The binder covers a loop-rich surface on the Obg domain of GTPase Obg 1 from Anaplasma marginale, where aromatic side chains lie among glycine-rich stretches of backbone.

Target sequence: MSFVDEAKIHVKGGKGGDGCVSFRREKFIEFGGPDGGNGGNGGSVIFIASSAVNTLLYFRYNQHIRAENGKAGSGKGKFGAAGRNRVVEVPVGTQLYDEDGNTLIADLNNIGQQYTVAAGGRGGIGNAQYKSSTNRAPTYFTYGTLGEEHCVLLKLKIV

Starting minibinder, 80 residues: SQDEGLDQTMKNMGEQADEMYEAYKDASPYVEEAMKVMKEYAENRDKMSRKERRAYIRKHRELVDKMIDIMMKAWEEANQ

A model of the two together, with the target as the first chain:
Amino acid sequence: MSFVDEAKIHVKGGKGGDGCVSFRREKFIEFGGPDGGNGGNGGSVIFIASSAVNTLLYFRYNQHIRAENGKAGSGKGKFGAAGRNRVVEVPVGTQLYDEDGNTLIADLNNIGQQYTVAAGGRGGIGNAQYKSSTNRAPTYFTYGTLGEEHCVLLKLKIV
Amino acid sequence: SQDEGLDQTMKNMGEQADEMYEAYKDASPYVEEAMKVMKEYAENRDKMSRKERRAYIRKHRELVDKMIDIMMKAWEEANQ
């Protein structure tokens, strides 16, 4: 098995799910009220330092690391499910740098140390939240936001 | 964006299109066309690819937005 001590990767948090527009159906109400649920938050990409891993070889074949998107809201006030985080084990002694390798972003020196490399996006607001006259746009709901996206250089410090 | 919220919106309204037409038909001349569009979407949605769904939503977006506004305003007026 080849030893790899450096890798450049793309990391992307999941998009938040969109809010939904929906209206209740009720027998004795002419116009049912808004009941569209919010979207779920996107998942984050999290690195955890582990003694079970001693090379960056995984990242030579997996250069795009993405967390799961959140799901859209639905009717009856149902919030969309949050996206699952993507947790990736890295060797103890893994350093994260900016793309050019000039700025140290994080240094994972301790077993179990975690770092959120790319946060997930926020879920959108559904029309059920339109009980306030301050909700104006764009059409009584909001889209989920994009997750963070980064290109980083990983370096493994060998003892 | 991916329009996943609007997919759910059009599916749900399309499944109730006849009831919604009867409730809102006097609110705007666009209600009949809007409900036909959403009914067609709901009936064909499961046979459409993800790309086809997005194209359908984009094609009819203005009409969907108008219908949402009509329904929200009708509810707001009834609850003043």

All structures and outcomes here come from computation, not measurement. Each mutant is compared with the reference, the best design so far. Mutations are always in the binder.

## Mutant 1

Problem: R61, in helix 3, hydrogen-bonds to target Y143. What does R61→Y do?

Solution: It ranks far lower, with no reliable placement on the target. Tyrosine may lack the reach and flexibility to replace arginine's bond.

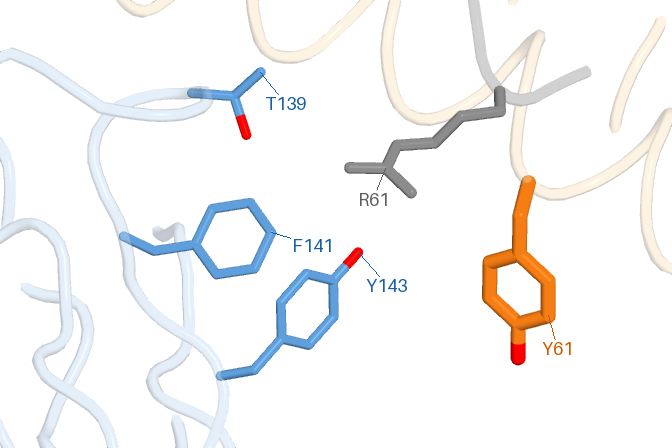
R61→Y overlaid on the reference pose, with the old side chain gray, the new one orange, and target T139, F141 and Y143 blue. Only one of the repeated predictions is pictured each time, with dashes for its possible hydrogen bonds; the text goes by what most predictions agree on, which may be fewer bonds.

## Mutant 2

Problem: S1, in the opening loop, grazes target K15, and Q16, in helix 1, grazes target R25. How does S1→A + Q16→R fare?

Solution: The pair is expected to hurt, and the pose is uncertain. Repulsion between the new arginine and target R25 is one possible cause.

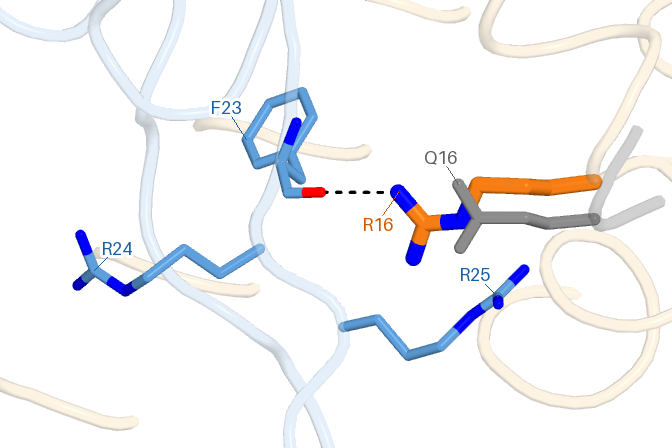
Q16→R beside target F23, R24 and R25.

## Mutant 3

Problem: Loop residue Q2 brushes target N69, while D3 brushes target D18 and Y143. What follows from Q2→K + D3→P?

Solution: The mutant ranks lower. P3 rests against target Y143, but K2 finds no lasting partner. Proline might restrict the loop unfavorably.

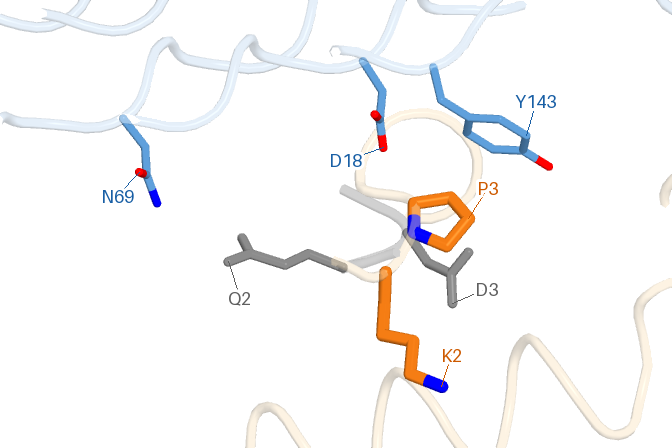
Q2→K + D3→P near target D18, N69 and Y143.

## Mutant 4

Problem: Y24, in helix 1, lies against target F31, and R61 bonds to target Y143. Where does Y24→R + R61→H rank?

Solution: Far lower, without a dependable pose. Lost aromatic packing, histidine's shorter reach or both could be responsible.

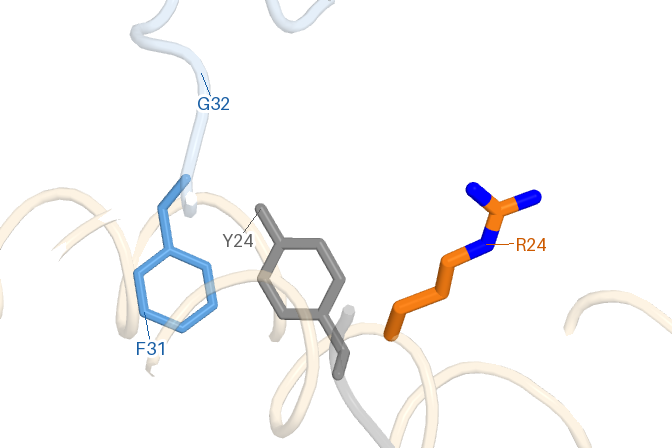
Y24→R on the reference pose, with target F31 and G32.

## Mutant 5

Problem: D3 lightly touches target D18 and Y143. What if D3→N removes its charge?

Solution: This is expected to hurt. N3 packs against target Y143 and hydrogen-bonds to it, so the contacts do not explain the drop.

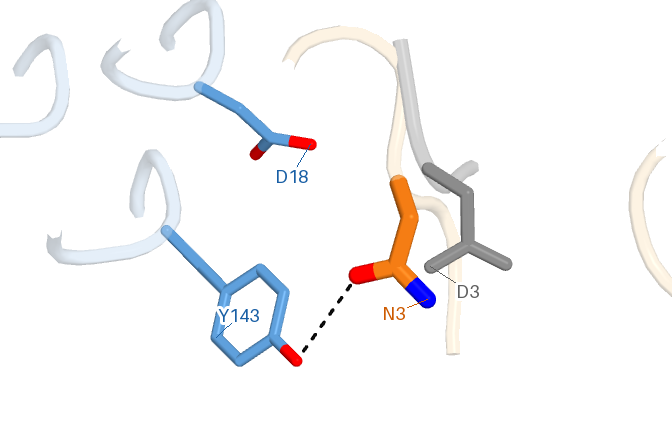
D3→N with target D18 and Y143.

## Mutant 6

Problem: In helix 1, Q8 skims target C20, G73 and S74, while T9 packs against target V21 and hydrogen-bonds to its backbone. How does Q8→L + T9→A compare?

Solution: It ranks lower. L8 only skims target S74, and A9 keeps the packing but lacks the bonding hydroxyl, a plausible cost. G5 also loses its bond to target D18, and M13 its packing against target F23.

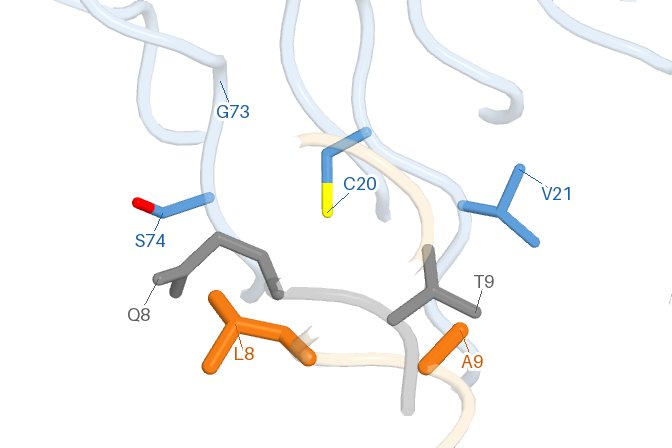
Q8→L + T9→A near target C20, V21, G73 and S74.

## Mutant 7

Problem: In helix 3, A74 sits against target F31, and E76 has no stable target partner. What about A74→E + E76→S?

Solution: The design ranks lower and cannot be placed confidently. A charged glutamate may suit the phenyl ring poorly.

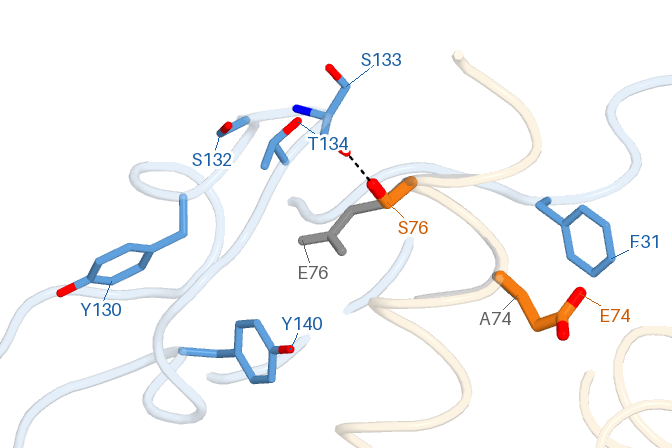
A74→E + E76→S with target F31, Y130 and Y140.

## Mutant 8

Problem: G5, in helix 1, hydrogen-bonds through its backbone to target D18. What does G5→I do?

Solution: It is expected to hurt greatly, and no clear pose emerges. A branched side chain probably blocks the close approach that glycine allows.

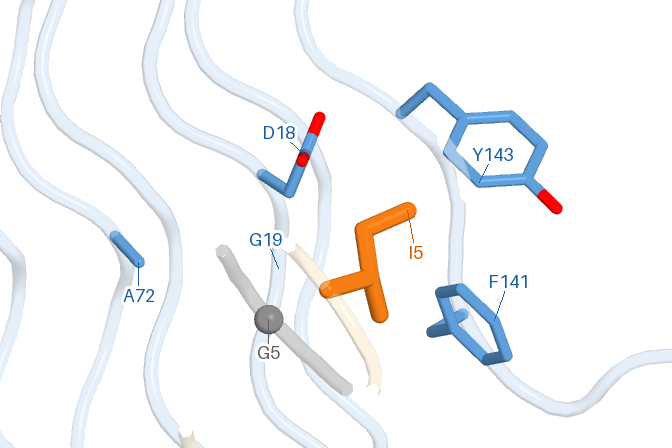
G5→I among target D18, G19, F141 and Y143.

## Mutant 9

Problem: T9 bonds to target V21, and W75, in helix 3, covers target F31 through P34. How does T9→R + W75→Y fare?

Solution: It ranks far lower, with its placement unresolved. Arginine may crowd threonine's site, and tyrosine may cover less of the target loop.

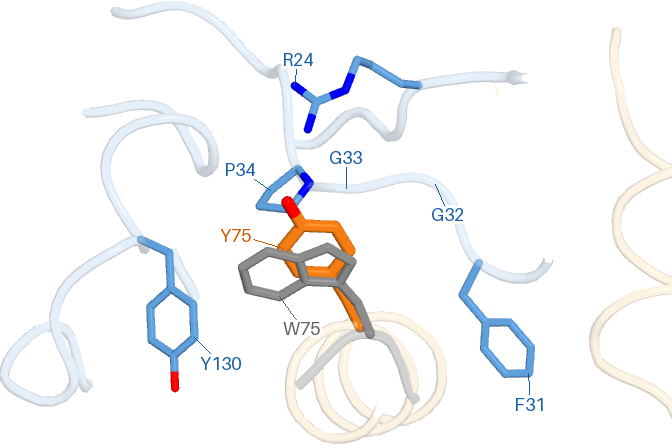
W75→Y on the reference pose, with target F31, G32, G33 and P34.

## Mutant 10

Problem: Q2 and Q16 graze target N69 and R25, respectively. Where does Q2→R + Q16→Y rank?

Solution: Lower. R2 packs against target Y143, Y16 and M20 against target R25, and A78 against target F31. These gains leave the result unexplained.

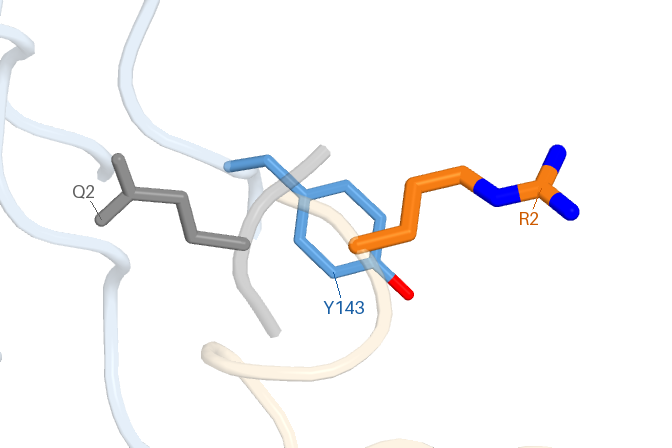
Q2→R near target Y143, with the old binder overlaid on the new pose.

## Mutant 11

Problem: T9 bonds to target V21, and M72, in helix 3, nestles among target F23, P34, Y130 and Y140. What follows from T9→V + M72→W?

Solution: The pair is expected to hurt. V9 packs without the hydrogen bond, W72 adds target K131, and M13 loses its packing against target F23. The missing hydroxyl or the extra bulk could be to blame.

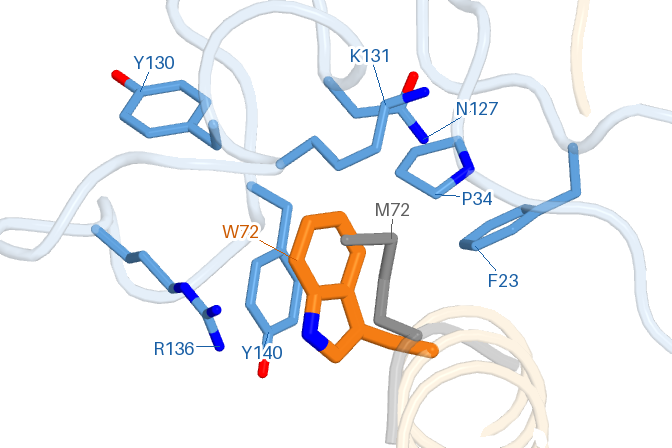
M72→W among target F23, P34, Y130, K131 and Y140.

## Mutant 12

Problem: M20, in helix 1, has no lasting target contact, and D65, in helix 3, brushes target T139. How does M20→F + D65→Q compare?

Solution: It ranks higher and becomes the reference. F20 packs against target F23 and R25, while Q65 meets target T139 and hydrogen-bonds to its backbone. Together, the aromatic ring and the longer, neutral amide apparently outweigh losing the bonds from R61 and D69 to target Y143 and Y140.

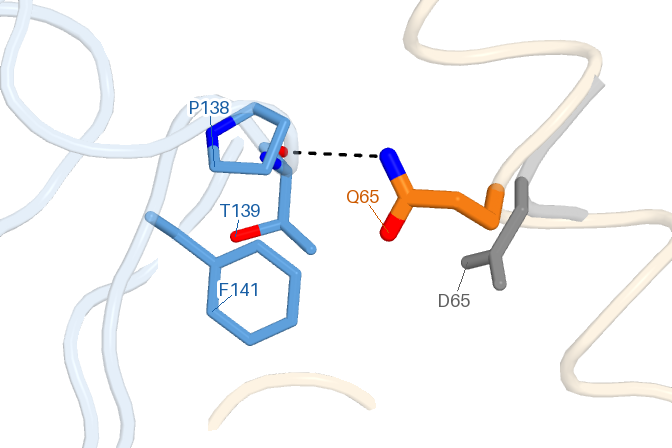
D65→Q beside target P138, T139 and F141.

## Mutant 13

Problem: Loop residue E4 makes a backbone hydrogen bond to target D18, and A27, in helix 1, has no steady partner. What does E4→L + A27→K do?

Solution: It is expected to help, and both mutations carry forward. L4 only grazes target D18, but K27 lies against target F31, and W75 gains packing with target G32. Lysine's long hydrocarbon stem may suit the ring, though neither mutation is tested alone.

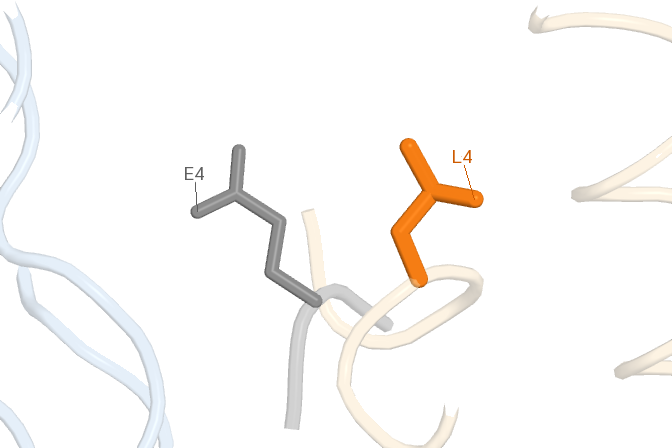
E4→L, with the old binder overlaid on the new pose and no target residue close enough to draw.

## Mutant 14

Problem: M13, in helix 1, now only skims target V21 and F23. What about M13→L?

Solution: The mutant ranks higher and is the new reference. L13 lightly touches target V21, S22 and F23. So small a contact change explains little, but leucine may steady the helix.

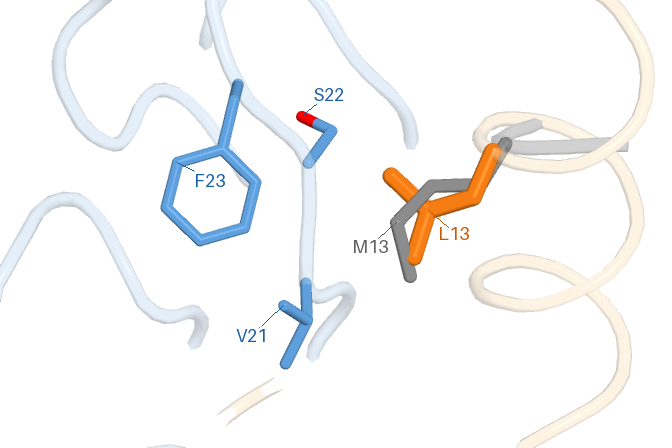
M13→L beside target V21, S22 and F23.

## Mutant 15

Problem: L13 skims target V21 through F23, and D69, in helix 3, brushes target P138 and Y140. How does L13→M + D69→H fare?

Solution: It ranks lower. M13 makes only light contacts. H69 packs against target Y140 and bonds to it, but Q65 loses its bond to target T139. That loss and the return to methionine may both contribute.

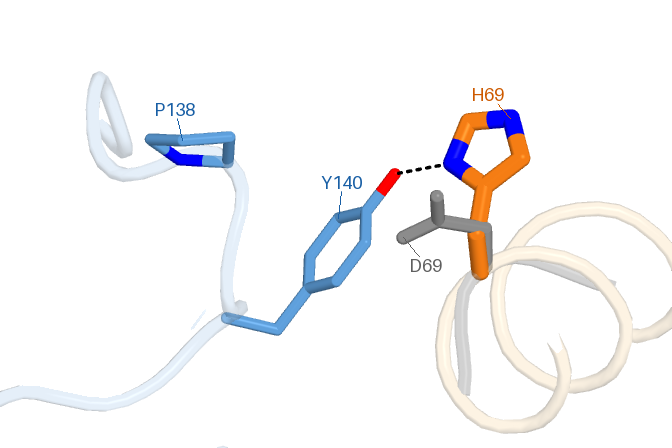
D69→H with target P138 and Y140.

## Mutant 16

Problem: I68, in helix 3, packs against target V21 and Y140, while W75 covers target G32, G33, P34 and K131. What follows from I68→M + W75→S?

Solution: The pair is expected to hurt badly, leaving no trustworthy pose. Serine probably cannot replace the broad ring, and methionine may fit differently from branched isoleucine.

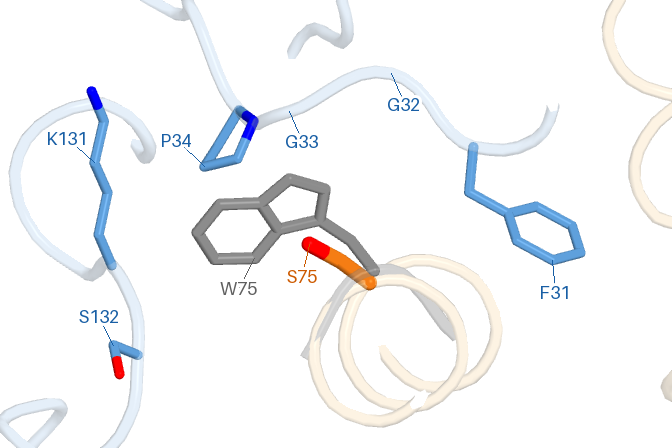
W75→S on the reference pose, with target G32, G33, P34 and K131.

## Mutant 17

Problem: A23, in helix 1, grazes target R25, E30 and F31. Where does A23→E rank?

Solution: About level, so the reference stays. E23 forms a salt bridge with target R25, packs against target F31 and bonds to its backbone. The cost of stripping water from glutamate may cancel these gains.

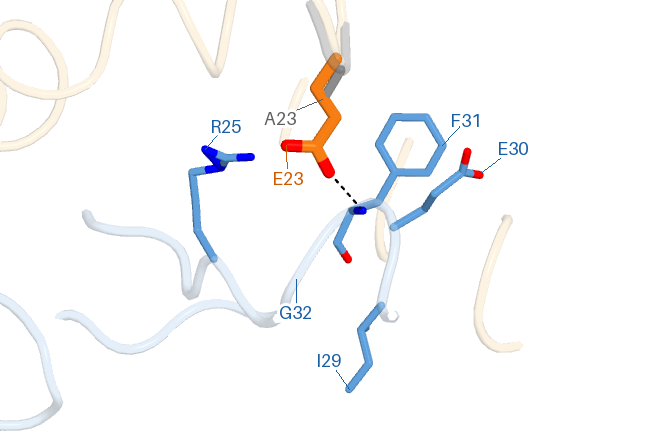
A23→E near target R25, E30 and F31.

## The resulting design

The best design is mutant 14, which carries E4→L + M13→L + M20→F + A27→K + D65→Q. It ranks far higher than the start and has a confidently predicted interface.

Final sequence: SQDLGLDQTMKNLGEQADEFYEAYKDKSPYVEEAMKVMKEYAENRDKMSRKERRAYIRKHRELVQKMIDIMMKAWEEANQ

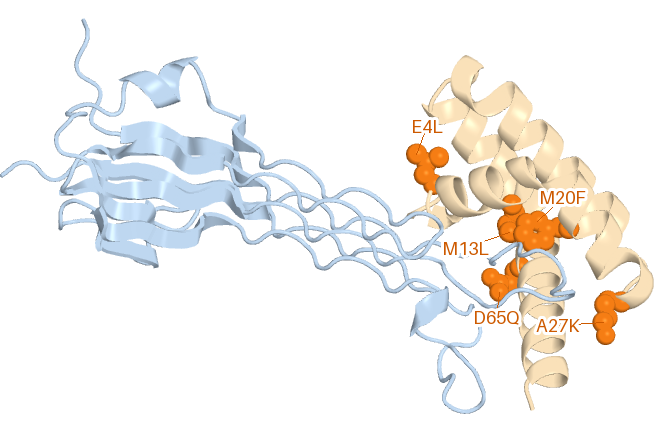
The final complex, with the target pale blue, the binder pale orange and side chains changed from the start as orange spheres.

## What this target wants

The predictions favor nonpolar surfaces against the target's rings. Binder F20, M71 and M72 meet target F23, binder Y24, K27 and A74 meet target F31, and binder L6 meets target F141. I68 spans target V21 and Y140, while the broad W75 covers target G32 through P34. Polar T9 and Q65 add hydrogen bonds to the target backbone. Single mutations support glycine at binder position 5, leucine over methionine at 13 and aspartate over asparagine at 3.

The predictions argue against isoleucine at 5 and tyrosine at 61. Paired mutations also suggest, less firmly, avoiding a smaller residue at 75, loss of the hydroxyl at 9, and charge at 24 or 74. Extra contacts alone do not assure stronger predicted binding.